Target, phage tail protein: MSFSINRTVSVLRTTDTGIPLSPESEDISLTFKVSGLTISEAGNMAVVMVSADAGATYQFFENANIADPSVTSLEGAEKYIRTTSKYQ

Starting antibody Fv (heavy and light chains prefixed H: and L:, target residues unprefixed, each chain numbered sequentially): VH: QVQLQQWGAGLLKPSETLSLTCAVYGVSISNYSWYWIRQPPGKGLEWIGEIRQSGSINYNPSLKSRVTISVDTSKNQFSLKLSSVTAADTAVYYCARAKYLDSGTYINAFAIWGQGTMVTVSS VL: DIQMTQSPSSLSASVGDRVTITCRASQSIDSDLNWYQQKPGKAPKLLIYAAYYLESGVPSRFSGSGSGTDFTLTISSLQPEDFATYYCQQYDWGRYTFGQGTKLEIK

Co-folded model of the target and the binder:
């Protein structure tokens, strides 16, 4: 299970000889999934993975805070994360 | 116990390159995320950049054209270079490590700090 | 960029007082806020991470609260060793910004 958002990012460009060009802004679709959940007295954190290729490959993005103590599953963590400001 | 020791030249002339090194004791540098932060005298803190456990490097956009962070895993050290310095780059420079939970989960907070290095850029 | 504004810039208080320091973000940062204490000539020390978790070894008189844009650091009973400058710091997708600091002086 996963969800996607559109973000405007700055794309750094170079010639094939390494000469930097002016950056450009680009709208991209980022797909996220929660791959792990840590619950402890020191913090509740979701392991968030990101894909820029529509879910074909994923890399680690961040450990996101889970402020809702009722969240106990990966599906629940994904639903929670989708409601936070950073992922809208 | 994890300890950070930092060093580098403390007095520079304008246009020179600032070069600082942070040595890591107690853990392998490749297993953690590391930062550089600076503080001009009498002023607040400014994040310079990070090197993540994955090897990804991210810089403060305001400094990106002049800053390089690198790591030497064989020496368990990471470094900061800041080119074309001016008086505005006078600050105490700190290296730092991310917060980690007992489970090994990374937290985006600066939990362990080096002792700081005062760098003065004179005329 | 997200700006962090602390209030007050400085304050004076007596030992035993309840002290509150606030931090406002220019846009919502959910709970992605940390608090630091810095004494003169020393590196900052992490007090609170993720808005309200107390760092190991930090006295329980320190607490954090808030979410979204408005955050508070509270010292429930001020001690002489709490004289310091306090900073909030947010993080958002690889960007880290500090507040300008709040200097706490003991009367």
């Amino acid at each position: 299970m996963s969800f996607s958002i559109n973000r405007t990012v700055s794309v750094l460009r170079t010639t094939d000889t390494g000469i930097p060009l002016s950056p450009e802004s680009e709208d991209i679709s980022l797909t996220f999934k929660v791959s792990g959940l840590t619950i402890s007295e020191a913090g509740n954190m979701a392991v968030v993975m990101v894909s820029a290729d529509a879910g074909a490959t994923y890399q680690f993005f961040e450990n996101a805070n889970i402020a809702d103590p009722s969240v106990t599953s990966l599906e629940g963590a994904e639903k929670y994360i989708r409601t936070t400001s950073k992922y809208q | 116990q994890v300890q950070l020791q930092q060093w580098g030249a403390g007095l520079l002339k304008p246009s020179e390159t600032l070069s600082l090194t942070c040595a890591v004791y107690g853990v392998s540098i490749s297993n953690y995320s590391w930062y550089w932060i600076r503080q001009p005298p009498g002023k607040g803190l400014e994040w310079i950049g990070e090197i993540r456990q994955s090897g990804s490097i991210n810089y403060n956009p305001s400094l990106k054209s002049r800053v390089t962070i690198s790591v030497d895993t064989s020496k368990n050290q990471f470094s900061l270079k800041l080119s074309s310095v001016t008086a505005a780059d006078t600050a105490v420079y700190y290296c730092a490590r991310a917060k980690y939970l007992d489970s090994g989960t990374y937290i985006n907070a600066f939990a362990i700090w080096g002792q700081g290095t005062m760098v003065t850029v004179s005329s | 960029d997200i700006q962090m504004t602390q209030s007050p810039s400085s304050l004076s208080a007596s030992v035993g007082d309840r002290v509150t320091i606030t931090c406002r973000a220019s846009q919502s940062i959910d709970s992605d806020l940390n608090w630091y204490q810095q004494k003169p000539g020393k590196a900052p020390k992490l007090l609170i991470y993720a808005a309200y978790y107390l760092e190991s070894g930090v006295p329980s008189r320190f607490s954090g609260s808030g979410s979204g844009t408005d955050f508070t650091l509270t010292i429930s009973s001020l001690q002489p060793e709490d004289f310091a400058t306090y900073y909030c710091q947010q993080y958002d997708w690889g960007r880290y910004t500090f507040g300008q600091g709040t200097k706490l002086e003991i009367k």

All structures and binding outcomes were predicted by computer, not measured.

## Candidate 1

L:p.Trp93Tyr ranked worse than the starting design, which remained the current lead. In CDR-L3, L:Trp93 had rested against Ile5, Arg7, Leu30, Phe32, Phe61 and Lys86, a patch of hydrophobic groups and long basic side chains. The tyrosine variant could not be placed reliably, but its smaller, more polar ring probably covered this patch less well than the indole.

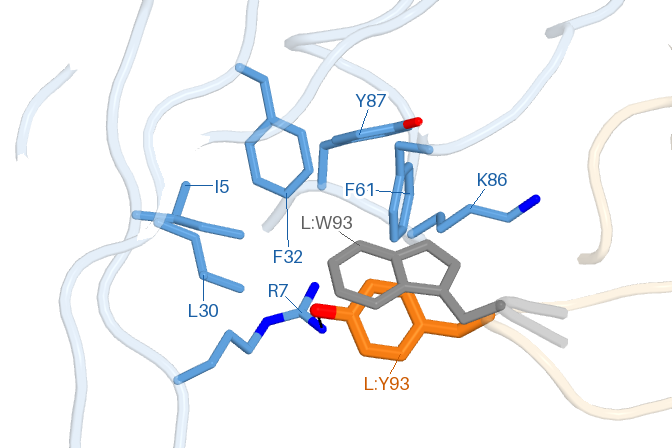
L:p.Trp93Tyr, with the old side chain in gray, the new one in orange, and target residues including Ile5, Leu30, Phe32 and Phe61 in blue. In every panel, a dashed line is a polar contact in that particular model; the description keeps to bonds found in a majority of the models.

## Candidate 2

L:p.Trp93Phe brought a large predicted loss. Phenylalanine offered the same patch an aromatic, nonpolar ring, yet no dependable binding geometry emerged. Taken with the tyrosine result, this suggested that aromatic character alone was insufficient and that the site favored the breadth of tryptophan's fused rings.

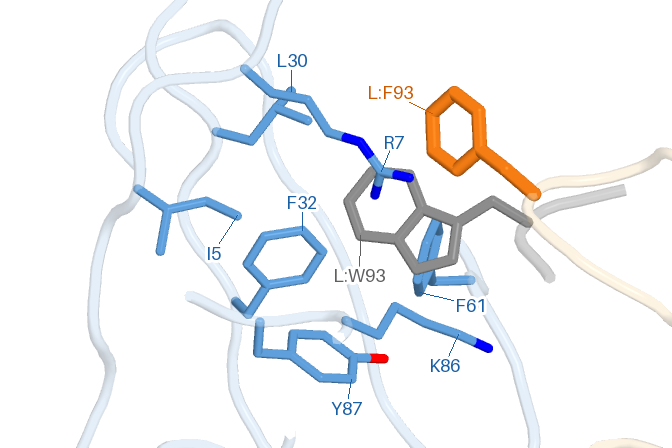
L:p.Trp93Phe among target residues including Ile5, Arg7, Phe61 and Lys86.

## Candidate 3

With L:p.Tyr49Leu, the design ranked far worse. Although a framework residue, L:Tyr49 had touched Ala42 in a target loop and formed a hydrogen bond to its backbone. Leucine has neither the hydroxyl nor the reach of tyrosine, which may explain the loss, though the variant's own contacts were uncertain.

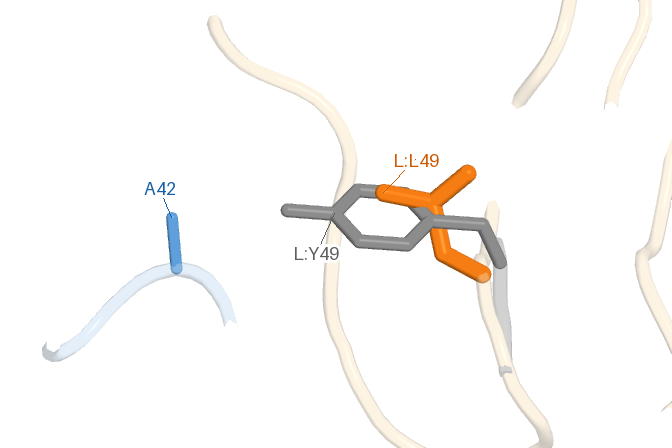
L:p.Tyr49Leu beside target Ala42, with the variant overlaid on the earlier design's pose.

## Candidate 4

The mutation L:p.Asp30Thr produced a large predicted loss. L:Asp30 of CDR-L1 had lain against Thr84 and Ser85, hydrogen bonding to the Ser85 side chain and to the backbone of Ser85 and Lys86. A carboxylate is well suited to accepting bonds from such a loop. The neutral, branched threonine probably could not reproduce that network, and its complex was not confidently modelled.

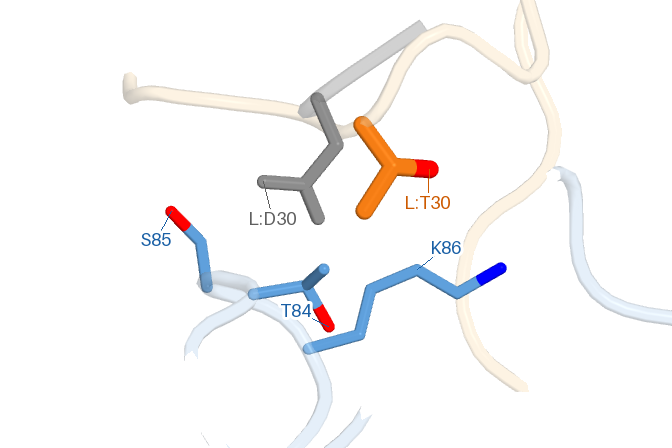
L:p.Asp30Thr superimposed on the earlier pose, near target Thr84, Ser85 and Lys86.

## Candidate 5

H:p.Thr105Ser ranked worse than the current lead. From CDR-H3, H:Thr105 had made a hydrogen bond to Thr38 while leaning against Met45 and Asn63. Serine keeps the hydroxyl but lacks the methyl group, so reduced packing or greater side-chain freedom was a plausible cause. No trustworthy pose was available to separate the two.

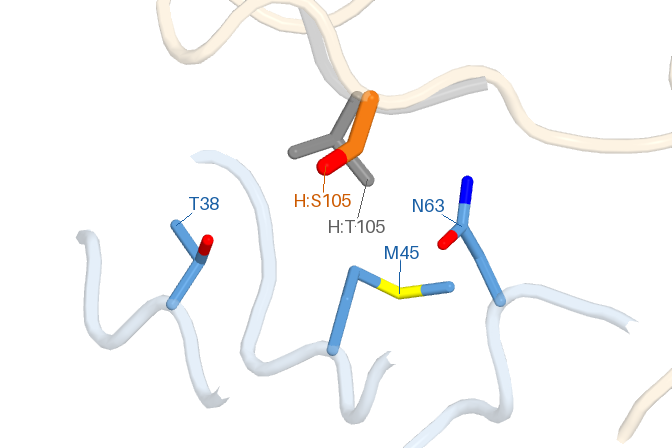
H:p.Thr105Ser with target Thr38, Met45 and Asn63.

## Candidate 6

For H:p.Leu101Pro, the predicted loss was large. H:Leu101, also in CDR-H3, had made a nonpolar contact with Ala42, whereas the variant's position on the target was unresolved. Proline shortens the side chain, removes the backbone amide hydrogen and restricts backbone rotation, so it may have distorted the binder loop as well as giving up that contact.

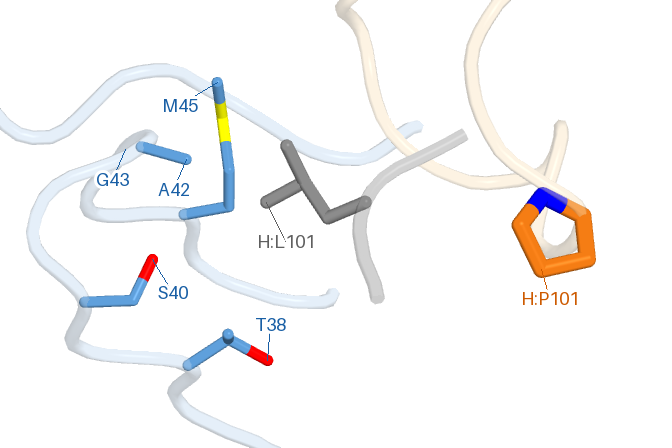
H:p.Leu101Pro laid onto the earlier pose, with target residues including Ser40, Ala42 and Met45.

## Candidate 7

L:p.Ala50Lys left the design ranking far worse. The small L:Ala50 in CDR-L2 had sat directly against Asn65. A long, charged lysine may have been hard to accommodate so near the target surface, although without a reliable model of the variant this crowding remained an inference.

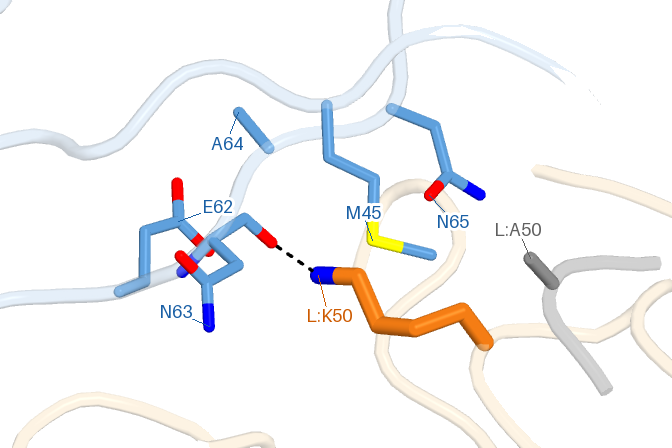
L:p.Ala50Lys near target Met45 and the stretch from Glu62 to Asn65.

## Candidate 8

L:p.Tyr53Phe resulted in a large predicted loss. L:Tyr53 of CDR-L2 had covered Ala42 and Gly43 and formed a hydrogen bond to the Asn44 backbone. Phenylalanine lacks only the hydroxyl, which suggested that the interface, as it then stood, depended on that bond. How the variant met the target could not be established.

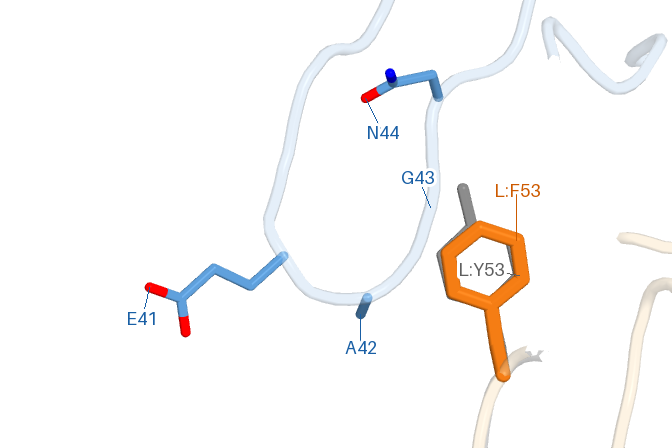
L:p.Tyr53Phe overlaid on the earlier pose, beside target Glu41, Ala42, Gly43 and Asn44.

## Candidate 9

The candidate carrying L:p.Tyr53Lys ranked far worse, and the starting design stayed the current lead. Lysine can donate hydrogen bonds, but its flexible, charged chain was probably a poor substitute for a flat ring lying over Ala42 and Gly43. The prediction gave it no credible bound arrangement.

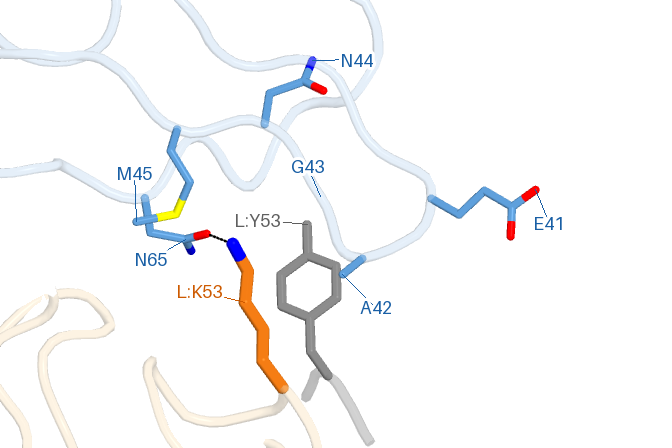
L:p.Tyr53Lys with target Glu41 through Met45, and Asn65.

## Candidate 10

L:p.Asp92Phe ranked far better and became the current lead. In CDR-L3, L:Asp92 had only grazed Lys86, whereas phenylalanine settled against both Ser85 and Lys86. An acid might seem the natural partner for lysine, but lysine's hydrocarbon stem also offers a surface for a ring, and this added packing probably contributed to the gain.

Contacts shifted elsewhere too. L:Tyr53 gained contact with Met45 and a hydrogen bond to Asn65, while L:Trp93 lost touch with Phe32 and L:Asp32 came near the similarly charged Glu62. The predicted gain may therefore have reflected a wider adjustment of the interface.

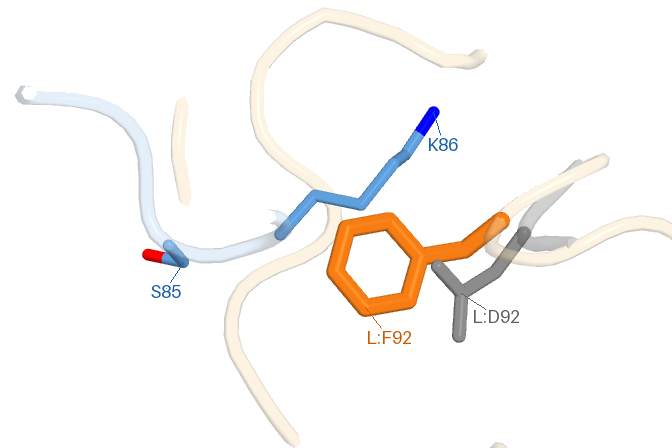
L:p.Asp92Phe beside target Ser85 and Lys86.

## Candidate 11

Added to the current lead, which now carried L:Phe92, L:p.Asp30Gln gave a large predicted loss. The aspartate had retained its contacts with the loop from Thr84 to Lys86, but the glutamine variant could not be positioned with confidence. Since both threonine and the longer glutamine fared poorly, the site appeared to need aspartate's short reach and carboxylate, beyond mere polarity.

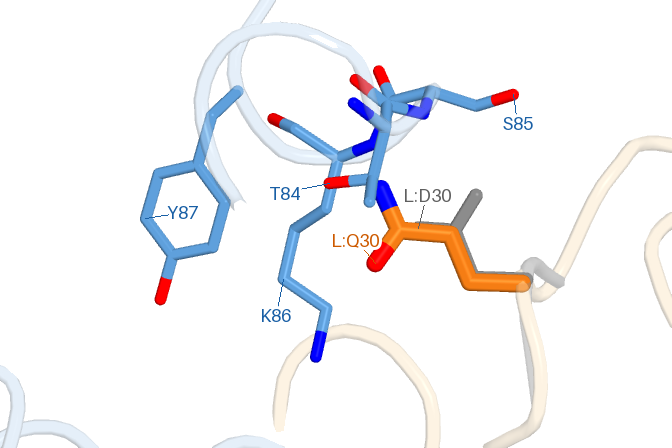
L:p.Asp30Gln superimposed on the earlier pose, with target Thr84, Ser85, Lys86 and Tyr87.

## Candidate 12

L:p.Asp32Tyr ranked far worse than the current lead. L:Asp32 in CDR-L1 had formed a salt bridge with Lys86 while lying close to Glu62. Tyrosine removed the possible repulsion, but also gave up the ion pair and added bulk. Those costs probably outweighed any relief, though the new contacts were undetermined.

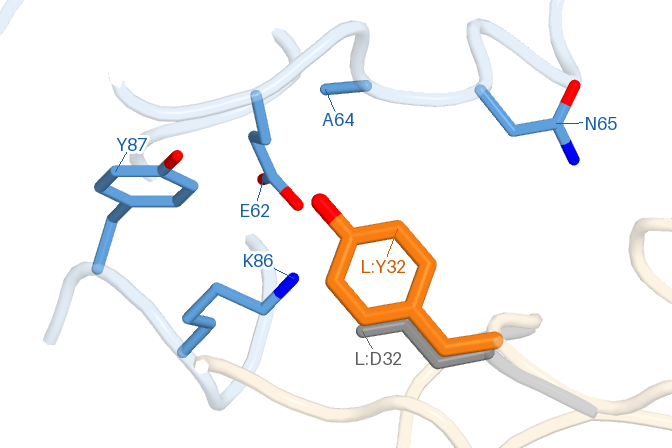
L:p.Asp32Tyr laid onto the earlier pose, among target residues including Glu62, Asn65 and Lys86.

## Candidate 13

H:p.Arg52Ile led to a large predicted loss. H:Arg52 in CDR-H2 had made only marginal contact with Phe61, and isoleucine made no consistent contact with the target. The contacts did not explain a loss of this size.

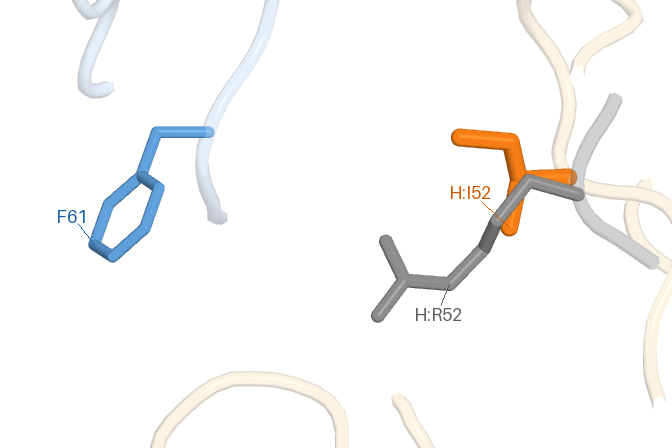
H:p.Arg52Ile with target Phe61.

## Candidate 14

With L:p.Phe92Ile, the design ranked far worse. The mutation removed the ring that had lain against Ser85 and Lys86, and it left the binding geometry in doubt. Isoleucine is also hydrophobic, so phenylalanine's advantage over both it and aspartate probably came from the ring's flat shape and longer reach.

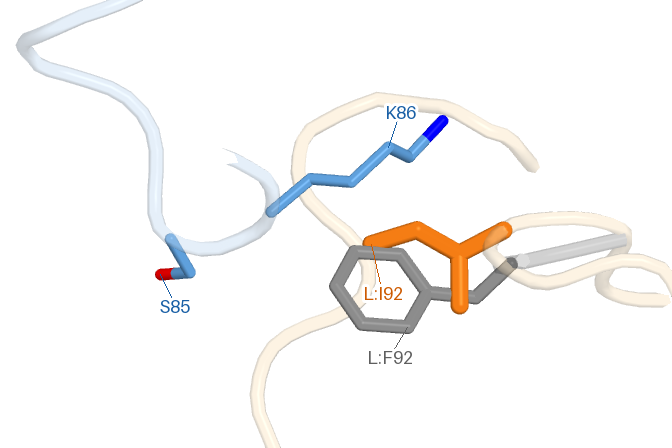
L:p.Phe92Ile overlaid on the earlier pose, next to target Ser85 and Lys86.

## Candidate 15

L:p.Tyr53Phe, now in the presence of L:Phe92, ranked better and was carried forward. The ring kept its contacts with Ala42, Gly43 and Met45 but no longer touched or hydrogen bonded to Asn65. CDR-H3 contacts also changed. H:Leu101 moved from Ala42 to Asn63, and H:Thr105 exchanged its packing against Met45 and Asn63 for contact with Phe60 and a hydrogen bond to Asn63.

The same mutation had caused a large predicted loss in candidate 8, and the two backgrounds differed only at L:92. The added packing there may have made the hydroxyl dispensable and allowed the interface to settle differently.

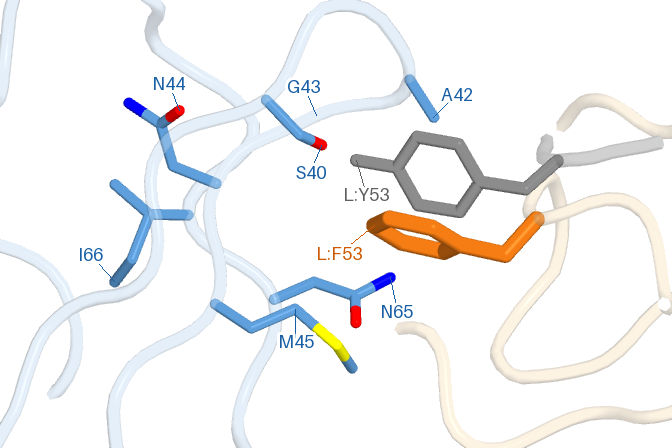
L:p.Tyr53Phe with target residues including Ala42, Gly43, Met45 and Asn65.

## Final design and target preferences

The best design overall was candidate 15, which combined L:p.Asp92Phe with L:p.Tyr53Phe. It ranked far better than the starting design, and its interface was predicted with confidence.

Final sequence: VH: QVQLQQWGAGLLKPSETLSLTCAVYGVSISNYSWYWIRQPPGKGLEWIGEIRQSGSINYNPSLKSRVTISVDTSKNQFSLKLSSVTAADTAVYYCARAKYLDSGTYINAFAIWGQGTMVTVSS VL: DIQMTQSPSSLSASVGDRVTITCRASQSIDSDLNWYQQKPGKAPKLLIYAAYFLESGVPSRFSGSGSGTDFTLTISSLQPEDFATYYCQQYFWGRYTFGQGTKLEIK

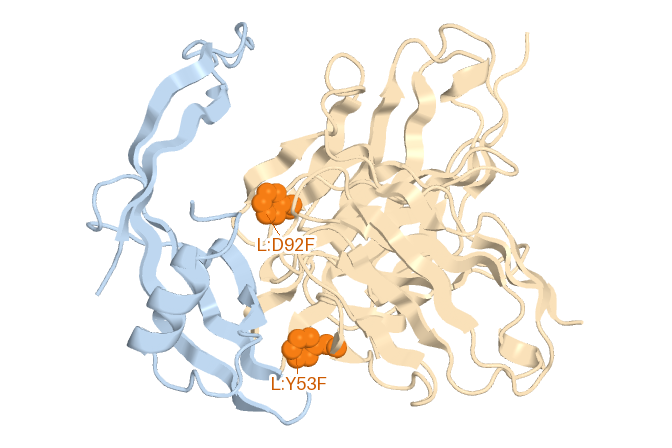
The whole final complex, with the target in pale blue, the binder in pale orange and the side chains that differ from the start as orange spheres.

The predictions favored a binder that surrounded the target's Thr84 to Lys86 loop with aromatic rings and short acids. L:Phe92 lay against Ser85 and Lys86, L:Asp30 and L:Ser28 supplied hydrogen bonds, and L:Asp32 paired with the charge of Lys86. The broad ring of L:Trp93 linked Lys86 to the strand residues Ile5, Arg7, Leu30 and Phe61.

Over Ala42, Gly43 and Met45, they favored an aromatic ring at L:53, with phenylalanine preferred only once L:Phe92 was present. Asn65 was met by the small L:Ala50, together with L:Ser31 and L:Tyr52. In CDR-H3, H:Leu101, H:Thr105, H:Tyr106 and H:Ile107 between them covered Met45, Val47, Phe60 and Asn63, with hydrogen bonds to Asn63 from H:Thr105 and the H:Tyr106 backbone.

The predictions disfavored smaller rings at L:93, isoleucine at L:92, the neutral replacements tried at L:30 and L:32, lysine at L:50 or L:53, proline at H:101 and serine at H:105. They also favored keeping L:Tyr49 and H:Arg52, although neither was among the final design's main contacts. Because the preference at L:53 reversed with the background, a rejected mutation could merit another test after the interface has changed.